# Reading an antibody interface with acyl carrier protein

The target, a bacterial acyl carrier protein: MKGTEREVIRDFIITKIAKNSEHREIADHDDIIEKGMIDSLGIMHLIGYLETTFEMKIGDDEILPENFTSVEAITSFVTQSR

The starting antibody variable domains: VH: EVKLEESGGGLVQPGGSMKLSCAASGFDFSKFEMDWVRQSPEKGLEWVAEIEEKPDNYAIHYAESVKGRFTVSRDDSKSSVYLQMNSLRAEDTGIYYCSGASRRYWGQGTLVTVSA VL: QVVLTQSPGIMSASPGEKVTITCSASSSVLAVYWFQQKPGTSPKLWIYSTDNLESGVPARFRGSGSGTSYSLTISRMEAEDAATYYCQQRSDDTVTFGGGTKLEIK

Predicted structure:
């Protein structure tokens, strides 16, 4: 699971979701929910970005905390074919 | 302040071996991927190898041009990444940069010259 | 692997001119990254994920593009912008750089 997917997702969270400039060094395995970097509104914005960017549809039953706890979790969810 | 310092470059004959080191400071080293990138006048910037962070079980990727000849490794307790280069060729000549966090951080480079 | 072709290889611009450097990919990519390098120094990340300026990069720089076509634009050239610019992409398990564009001040 390695490619630009991880990088663009991280960069979107840093620039459009997180409210603190100190998060420019977010590690891909950091728990972004526990760190308060993303809330439920932020998750909905992220879903819109993911659907557009990766040309996919995310069902309501797939909006689970475990899919959004980290950049790595989000990346794995988006690229489930592997 | 993030700092990456490469060492170990020099002159080597074709077919020879050389090991490069890179010491890192100023960031949480074990959480980030590290890369080697080289540069020559003929080819410009050329990615060489990557070693991922500990949670990814240190997964390794190589450029096709170096597979089987180069080995990347890291030691998180020393915040260091290494590049073992074997069977060196003239086309391996260049400045070798240590880079990290998806090529956000760069060292100053170490020169490797492979010449008969 | 994805080949990035930069154009032009070398160009000159007068102060105040608009500069556009292009990066063409052999197949579609999600994003491109731009690096600035001046003689005797290491590359610096300049623009990340296509259109985000790295900290400290002047607002006159802009990145744009999608698919196979990407560009770096300087709205008004300044002498300090003279450098070589490289685009970079990552797909699957490889990273590739473009051949570079050397930008000179007239």
């Amino acid at each position: 699971m390695k490619g630009t997917e991880r990088e663009v997702i991280r960069d979107f969270i840093i620039t459009k979701i997180a409210k603190n400039s100190e998060h420019r060094e977010i590690a891909d395995h950091d728990d972004i929910i526990e760190k308060g970097m993303i809330d439920s509104l932020g998750i909905m914005h992220l879903i819109g970005y993911l659907e557009t960017t990766f040309e996919m549809k995310i069902g309501d039953d797939e909006i689970l905390p475990e899919n959004f706890t980290s950049v790595e979790a989000i990346t794995s969810f988006v690229t489930q074919s592997r | 302040e993030v700092k990456l310092e490469e060492s170990g470059g020099g002159l080597v004959q074709p077919g020879g071996s050389m090991k490069l080191s890179c010491a890192a400071s100023g960031f949480d080293f074990s959480k980030f991927e590290m890369d080697w990138v080289r540069q020559s006048p003929e080819k410009g910037l050329e990615w060489v190898a990557e070693i991922e962070e500990k949670p990814d079980n240190y997964a390794i990727h190589y450029a096709e041009s170096v597979k089987g000849r180069f080995t990347v490794s890291r030691d998180d307790s020393k915040s260091s990444v290494y590049l073992q280069m074997n069977s060196l060729r003239a086309e391996d000549t260049g400045i070798y940069y240590c880079s990290g966090a998806s090529r956000r951080y760069w060292g100053q480079g170490t020169l490797v010259t492979v010449s008969a | 692997q994805v080949v990035l072709t930069q154009s032009p290889g070398i160009m000159s611009a007068s102060p105040g001119e608009k500069v556009t450097i292009t990066c063409s990919a052999s197949s579609s990519v999600l994003a491109v990254y731009w690096f600035q390098q001046k003689p005797g120094t290491s590359p610096k990340l300049w623009i990340y994920s296509t259109d985000n300026l790295e900290s400290g990069v002047p607002a006159r720089f802009r990145g744009s593009g999608s698919g196979t076509s990407y560009s770096l634009t300087i709205s008004r050239m300044e002498a300090e912008d003279a450098a070589t610019y490289y685009c970079q992409q990552r797909s699957d398990d490889t990273v590739t750089f473009g051949g570079g564009t050397k930008l000179e001040i007239k």

The site spans the target's N-terminus, the helix carrying Glu7, Arg10 and Asp11, and the stretch from His23 to Asp30. Antibody residues are marked HC (heavy chain) or LC (light chain), and unmarked residues are the target's. Numbering runs sequentially along each chain rather than following an antibody scheme.

All structures and outcomes here are predictions, so real binding may differ. Each mutant is built on and compared with the current lead, initially the starting antibody.

## 1. What do HC K31S/F32V and LC A31I do?

HC Lys31 forms a salt bridge with Asp30, and HC Phe32 rests on Glu25, Ile26 and Ala27. LC Ala31 grazes Thr4 and Val8.

Result: The mutant ranks far lower. LC Ile31 packs on Thr4 and Val8, but the salt bridge disappears and HC Val32 finds no steady partner. Losing hold of the target loop may contribute.

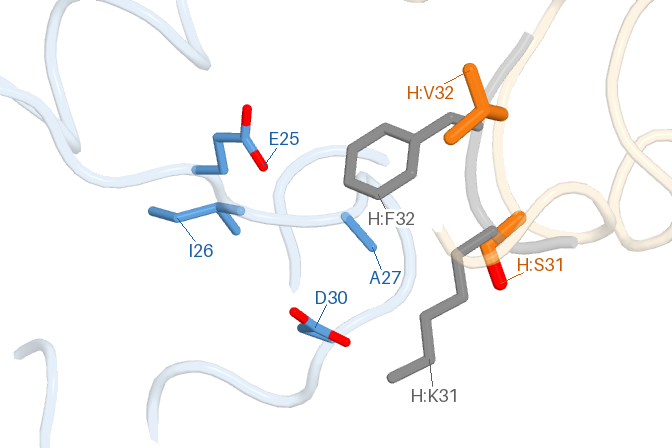
HC K31S/F32V beside Glu25, Ile26, Ala27 and Asp30, with old side chains gray, new ones orange and target residues blue. Each close-up shows one of several predicted models, with close polar atoms joined by dashes; the text counts only contacts that most of the models share.

## 2. How does HC E53K fare with LC Y33F/S55E?

HC Glu53 touches His29 near the similarly charged Asp28. LC Tyr33 hydrogen-bonds to Glu7, while LC Ser55 brushes Arg24.

Result: The ranking is about level, and the lead stays. HC Lys53 pairs with Asp28 and LC Glu55 with Arg24. However, the lysine approaches positive Arg6, and LC Phe33 only packs on Glu7, so gains and losses may cancel.

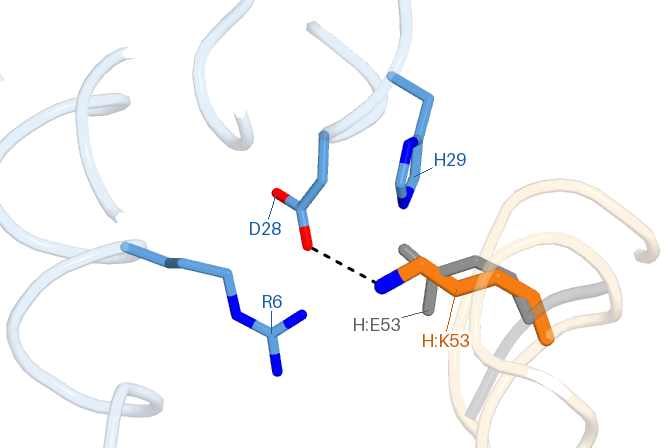
HC E53K with Arg6, Asp28 and His29.

## 3. What happens with HC P55Y and LC L30G/D92L?

HC Pro55 lies against His29, and LC Leu30 against Thr4, Glu5 and Phe54. LC Asp92 skims Lys2 and Gly3.

Result: This is expected to hurt badly, and no reliable complex emerges. Removing the leucine's hydrophobic surface is one possible cause among the three replacements.

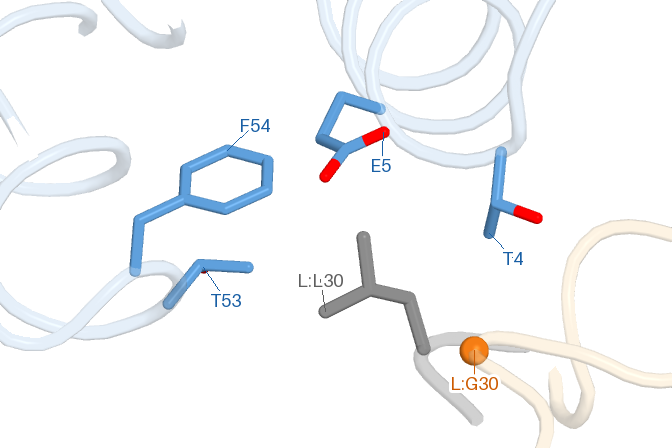
LC L30G with Thr4, Glu5, Thr53 and Phe54.

## 4. What about HC F32Y with LC Y33R/D93H?

HC Phe32 covers Glu25 through Ala27, LC Tyr33 bonds to Glu7, and LC Asp93 just reaches Lys2.

Result: The design ranks much lower. Its placement on the target is too uncertain for contacts to explain why.

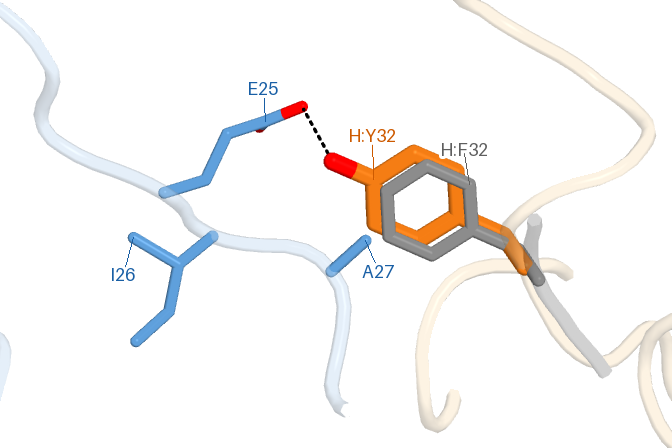
HC F32Y with Glu25, Ile26 and Ala27.

## 5. Does LC T94S matter?

LC Thr94, in CDR-L3, has no lasting target contact.

Result: Little changes, and the replacement is not kept. Serine makes no steady contact either, so the missing methyl group seems unimportant.

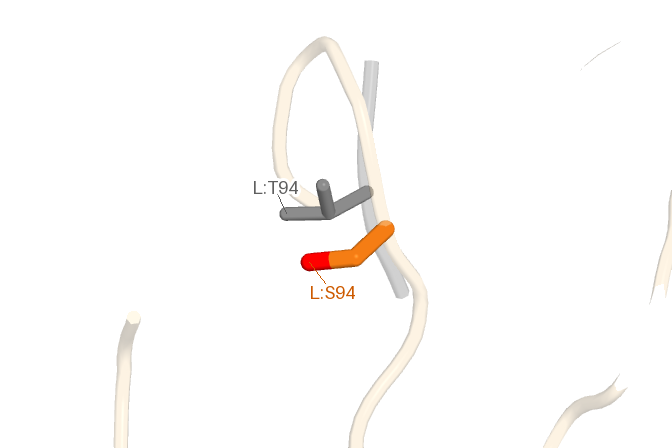
LC T94S, with no target residue close enough to draw.

## 6. Where do HC S102D/Y105K and LC S49A lead?

All three original residues make hydrogen bonds: HC Ser102 to Glu7 and Arg10, HC Tyr105 to Glu25, and LC Ser49 to Asp11.

Result: They rank far below the lead. HC Asp102 gains a salt bridge to Arg10 but sits near negative Asp28. HC Lys105 loses contact, LC Ala49 merely packs, and LC Tyr33 releases Glu7. The lost hydrogen bonds probably outweigh the new charge pair.

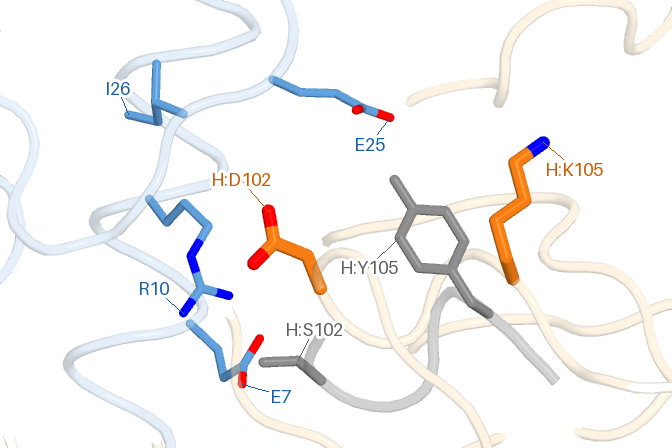
HC S102D/Y105K with Glu7, Arg10, Glu25 and Ile26.

## 7. What do HC R104Y and LC R90N/D92G change?

HC Arg104 sits near Arg24, another positive charge. LC Arg90 packs on Lys2 and Gly3 and makes backbone hydrogen bonds with Thr4. LC Asp92 lightly touches Lys2 and Gly3.

Result: The mutant ranks higher and becomes the current lead. HC Tyr104 packs on His23 and Arg24. LC Asn90 keeps the backbone bonds and adds hydrogen bonds to Thr4, Glu7 and the Lys2 backbone, while LC Gly92 grazes Met1. Less repulsion and a closer polar fit could both contribute.

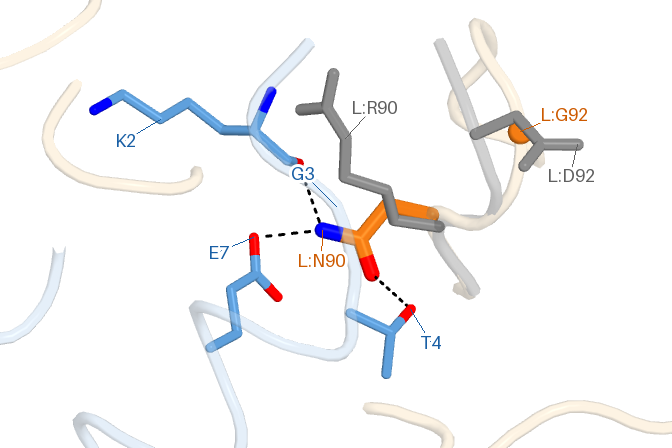
LC R90N/D92G with Lys2, Gly3, Thr4 and Glu7.

## 8. What is the effect of LC Y48M?

This framework tyrosine lies against Asp11, Thr15 and His23.

Result: The replacement is expected to help and joins the lead. LC Met48 touches only Asp11, but LC Tyr33 gains contacts with Asp11 and the Glu7 backbone, and LC Asn52 bonds to Thr15. Although HC Ser102 and LC Asn90 each lose a hydrogen bond, flexible methionine may let its neighbors settle against the helix.

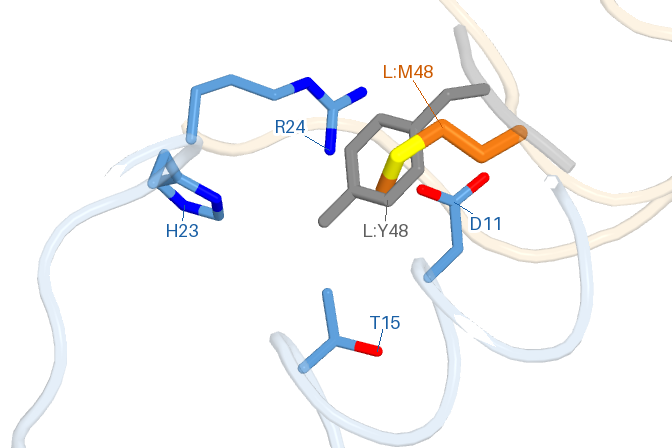
LC Y48M with Asp11, Thr15, His23 and Arg24.

## 9. How does LC A31T compare?

The small LC Ala31 only just meets Thr4 and Val8.

Result: Threonine ranks lower. It packs on Val8, and HC Ser102 regains its Glu7 bond, but LC Leu30 loses Glu5 and LC Tyr33 loses contacts with Glu7. The extra bulk seems to displace useful neighbors.

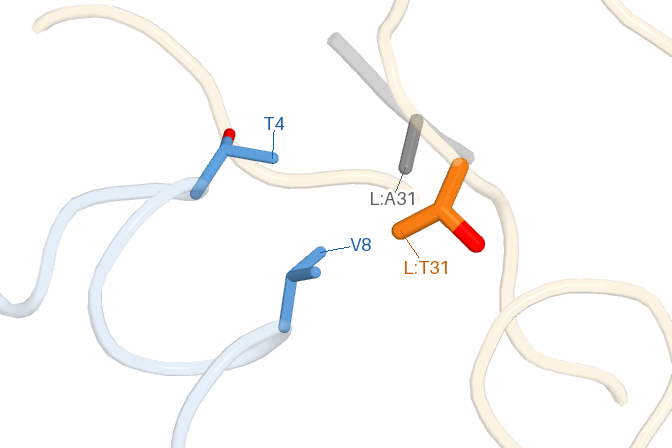
LC A31T with Thr4 and Val8.

## 10. What follows from HC S102G/R103K and LC E54A?

HC Ser102 touches Glu7 and bonds to Arg10. HC Arg103 forms a salt bridge with Glu7, and LC Glu54 brushes His23.

Result: Ranking higher, this becomes the current lead. The new residues contact the target faintly or not at all. Arg24 leaves HC Tyr104, packs on HC Val2 and HC Phe27, and bonds to the HC Gly26 backbone. Trimming the side chains may permit this arrangement, though their separate roles are unknown.

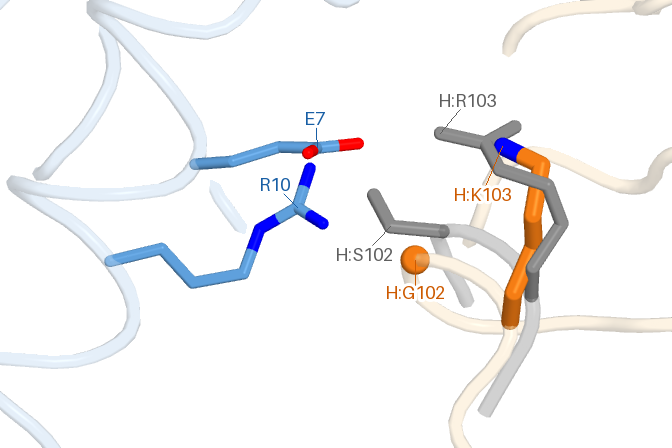
HC S102G/R103K with Glu7 and Arg10.

## 11. What does LC N90Y do?

LC Asn90 packs on Gly3 and hydrogen-bonds to Lys2, Thr4 and Glu7.

Result: This replacement alone is expected to hurt greatly. Tyrosine packs on Gly3, Thr4 and Glu7 but retains only a backbone bond to Thr4. The new Arg24 contacts also vanish, suggesting that the ring shifts the whole interface.

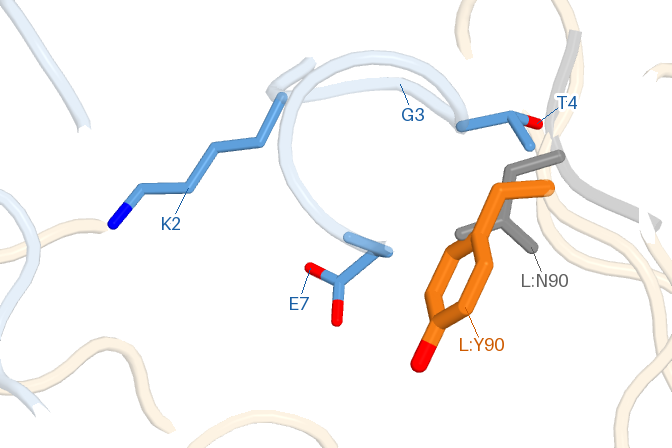
LC N90Y with Lys2, Gly3, Thr4 and Glu7.

## 12. How do HC E53Y/Y104K and LC A31V fare?

In this lead, HC Glu53 pairs with Lys2 and touches His29. HC Tyr104 rests on His23, and LC Ala31 skims Thr4 and Val8.

Result: The combination ranks far lower. HC Tyr53 bonds to Arg6 and Asp28, HC Lys104 bonds to the Arg24 backbone, and LC Val31 packs on Val8. These gains apparently cannot repay losing the Lys2 salt bridge and the contacts of HC Val2, Gly26 and Phe27 with Arg24.

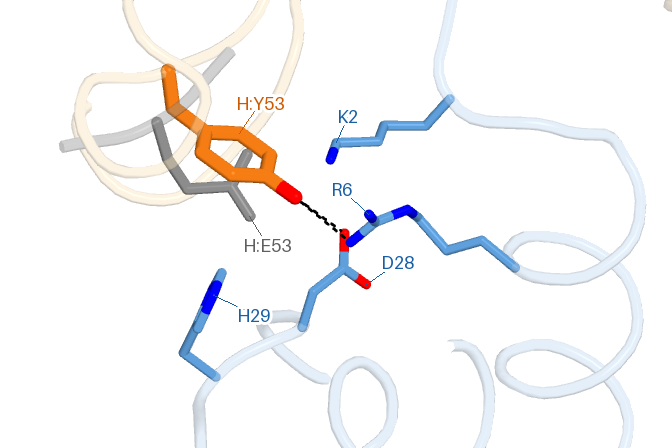
HC E53Y with Lys2, Arg6, Asp28 and His29.

## 13. What comes of HC G26E/Y104F and LC Y33D?

The HC Gly26 backbone bonds to Arg24, and HC Tyr104 touches His23. LC Tyr33 packs and hydrogen-bonds along Glu7, Val8 and Asp11.

Result: The set is expected to hurt. HC Glu26 loses contact, while HC Phe104 packs on Arg24. LC Asp33 puts a negative charge beside Glu7 and Asp11, a likely source of repulsion.

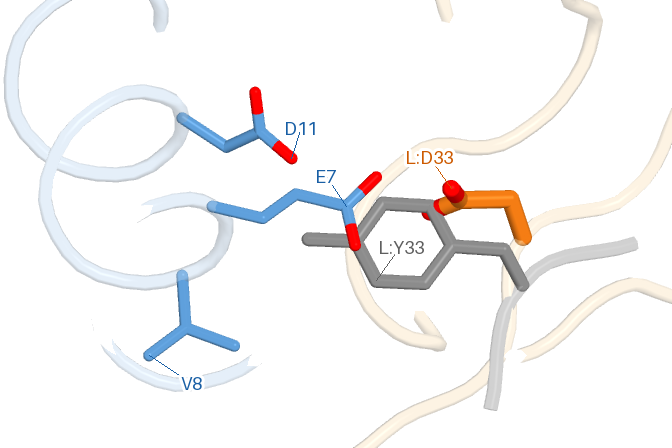
LC Y33D with Glu7, Val8 and Asp11.

## 14. Does HC E50Q make a difference?

HC Glu50 packs on Lys2 and hydrogen-bonds to its backbone.

Result: The two rank about equally, so glutamate stays. Glutamine preserves both contacts, suggesting that the charge is dispensable here.

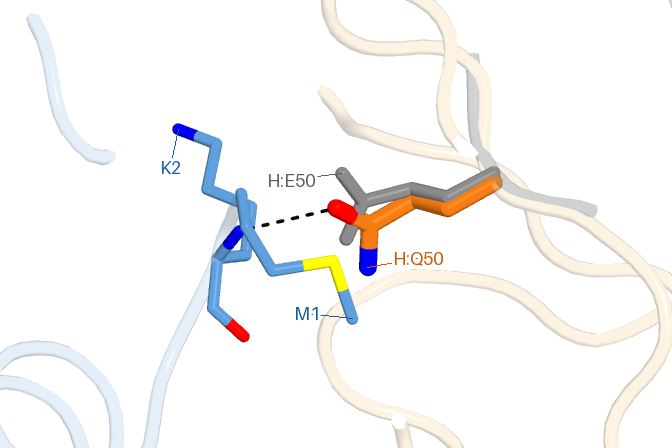
HC E50Q with Met1 and Lys2.

## 15. What happens with HC F32Y and LC A31P/S49F?

HC Phe32 now lies against Arg24, Ile26 and Ala27. LC Ala31 grazes Thr4 and Val8, and LC Ser49 packs on Val8.

Result: The mutant ranks far lower, with no dependable structure of the complex. Crowding near Val8 is plausible, but there are no contacts to confirm it.

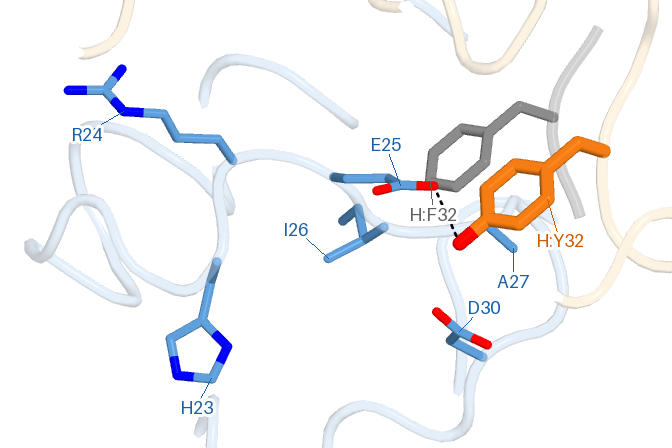
HC F32Y with His23 through Ala27 and Asp30.

## 16. What do HC E53D/D56E/Y105F do?

HC Glu53 and HC Asp56 both pair with Lys2 and touch His29. HC Tyr105 packs on His23 and Arg24 and bonds to the Arg24 backbone.

Result: These conservative replacements are expected to hurt severely. HC Asp53 keeps Lys2 but loses His29, while HC Glu56 does the reverse. HC Phe105 moves to Glu25, and HC Val2, Gly26 and Phe27 release Arg24. Side-chain length and the tyrosine hydroxyl may both matter.

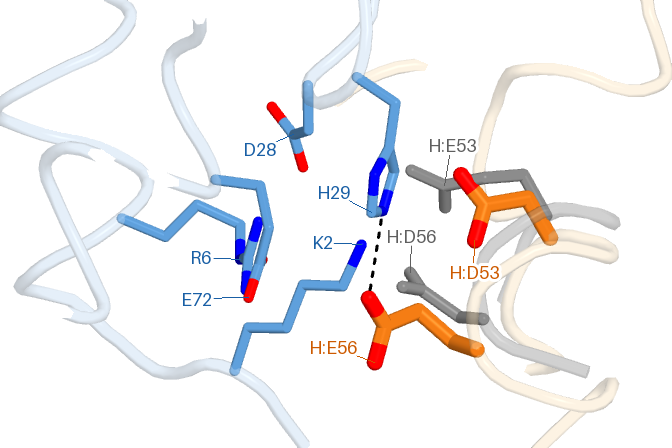
HC E53D/D56E with Lys2, Arg6, Asp28, His29 and Glu72.

## What this target wants

The best design is mutant 10, carrying HC S102G/R103K/R104Y and LC Y48M/E54A/R90N/D92G. It ranks far higher than the start, and its interface is predicted with confidence.

Its sequences: VH: EVKLEESGGGLVQPGGSMKLSCAASGFDFSKFEMDWVRQSPEKGLEWVAEIEEKPDNYAIHYAESVKGRFTVSRDDSKSSVYLQMNSLRAEDTGIYYCSGAGKYYWGQGTLVTVSA VL: QVVLTQSPGIMSASPGEKVTITCSASSSVLAVYWFQQKPGTSPKLWIMSTDNLASGVPARFRGSGSGTSYSLTISRMEAEDAATYYCQQNSGDTVTFGGGTKLEIK

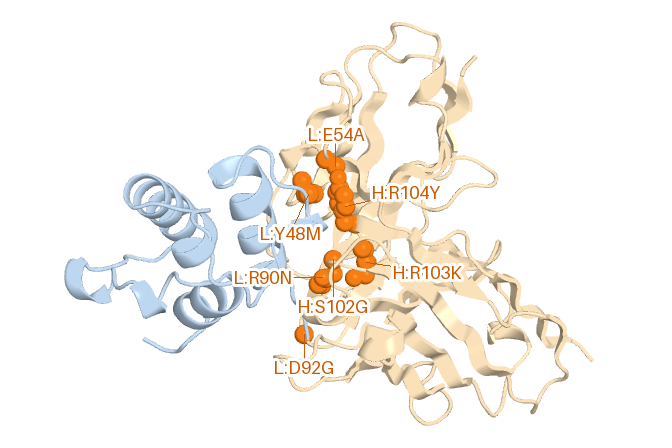
The final complex, with the target pale blue, the antibody pale orange and changed side chains as orange spheres.

At the target's N-terminus, the predictions favor a compact hydrogen-bonding asparagine at LC 90, with HC Glu53 and HC Asp56 pairing with Lys2. Along the helix, they favor hydrophobic LC Leu30, small LC Ala31, flexible LC Met48 and an aromatic ring at LC 33.

From His23 to Asp30, they favor aromatic packing from HC Phe32, Tyr104 and Tyr105, room for Arg24 against HC Val2, Gly26 and Phe27, and HC Lys31 opposite Asp30.

They disfavor extra bulk at LC 31, tyrosine at LC 90 and charge at LC 33. Only single replacements support the first two cautions directly, and most other preferences are inferred from grouped changes. New salt bridges alone do not guarantee a higher rank, so check what happens to the neighboring contacts.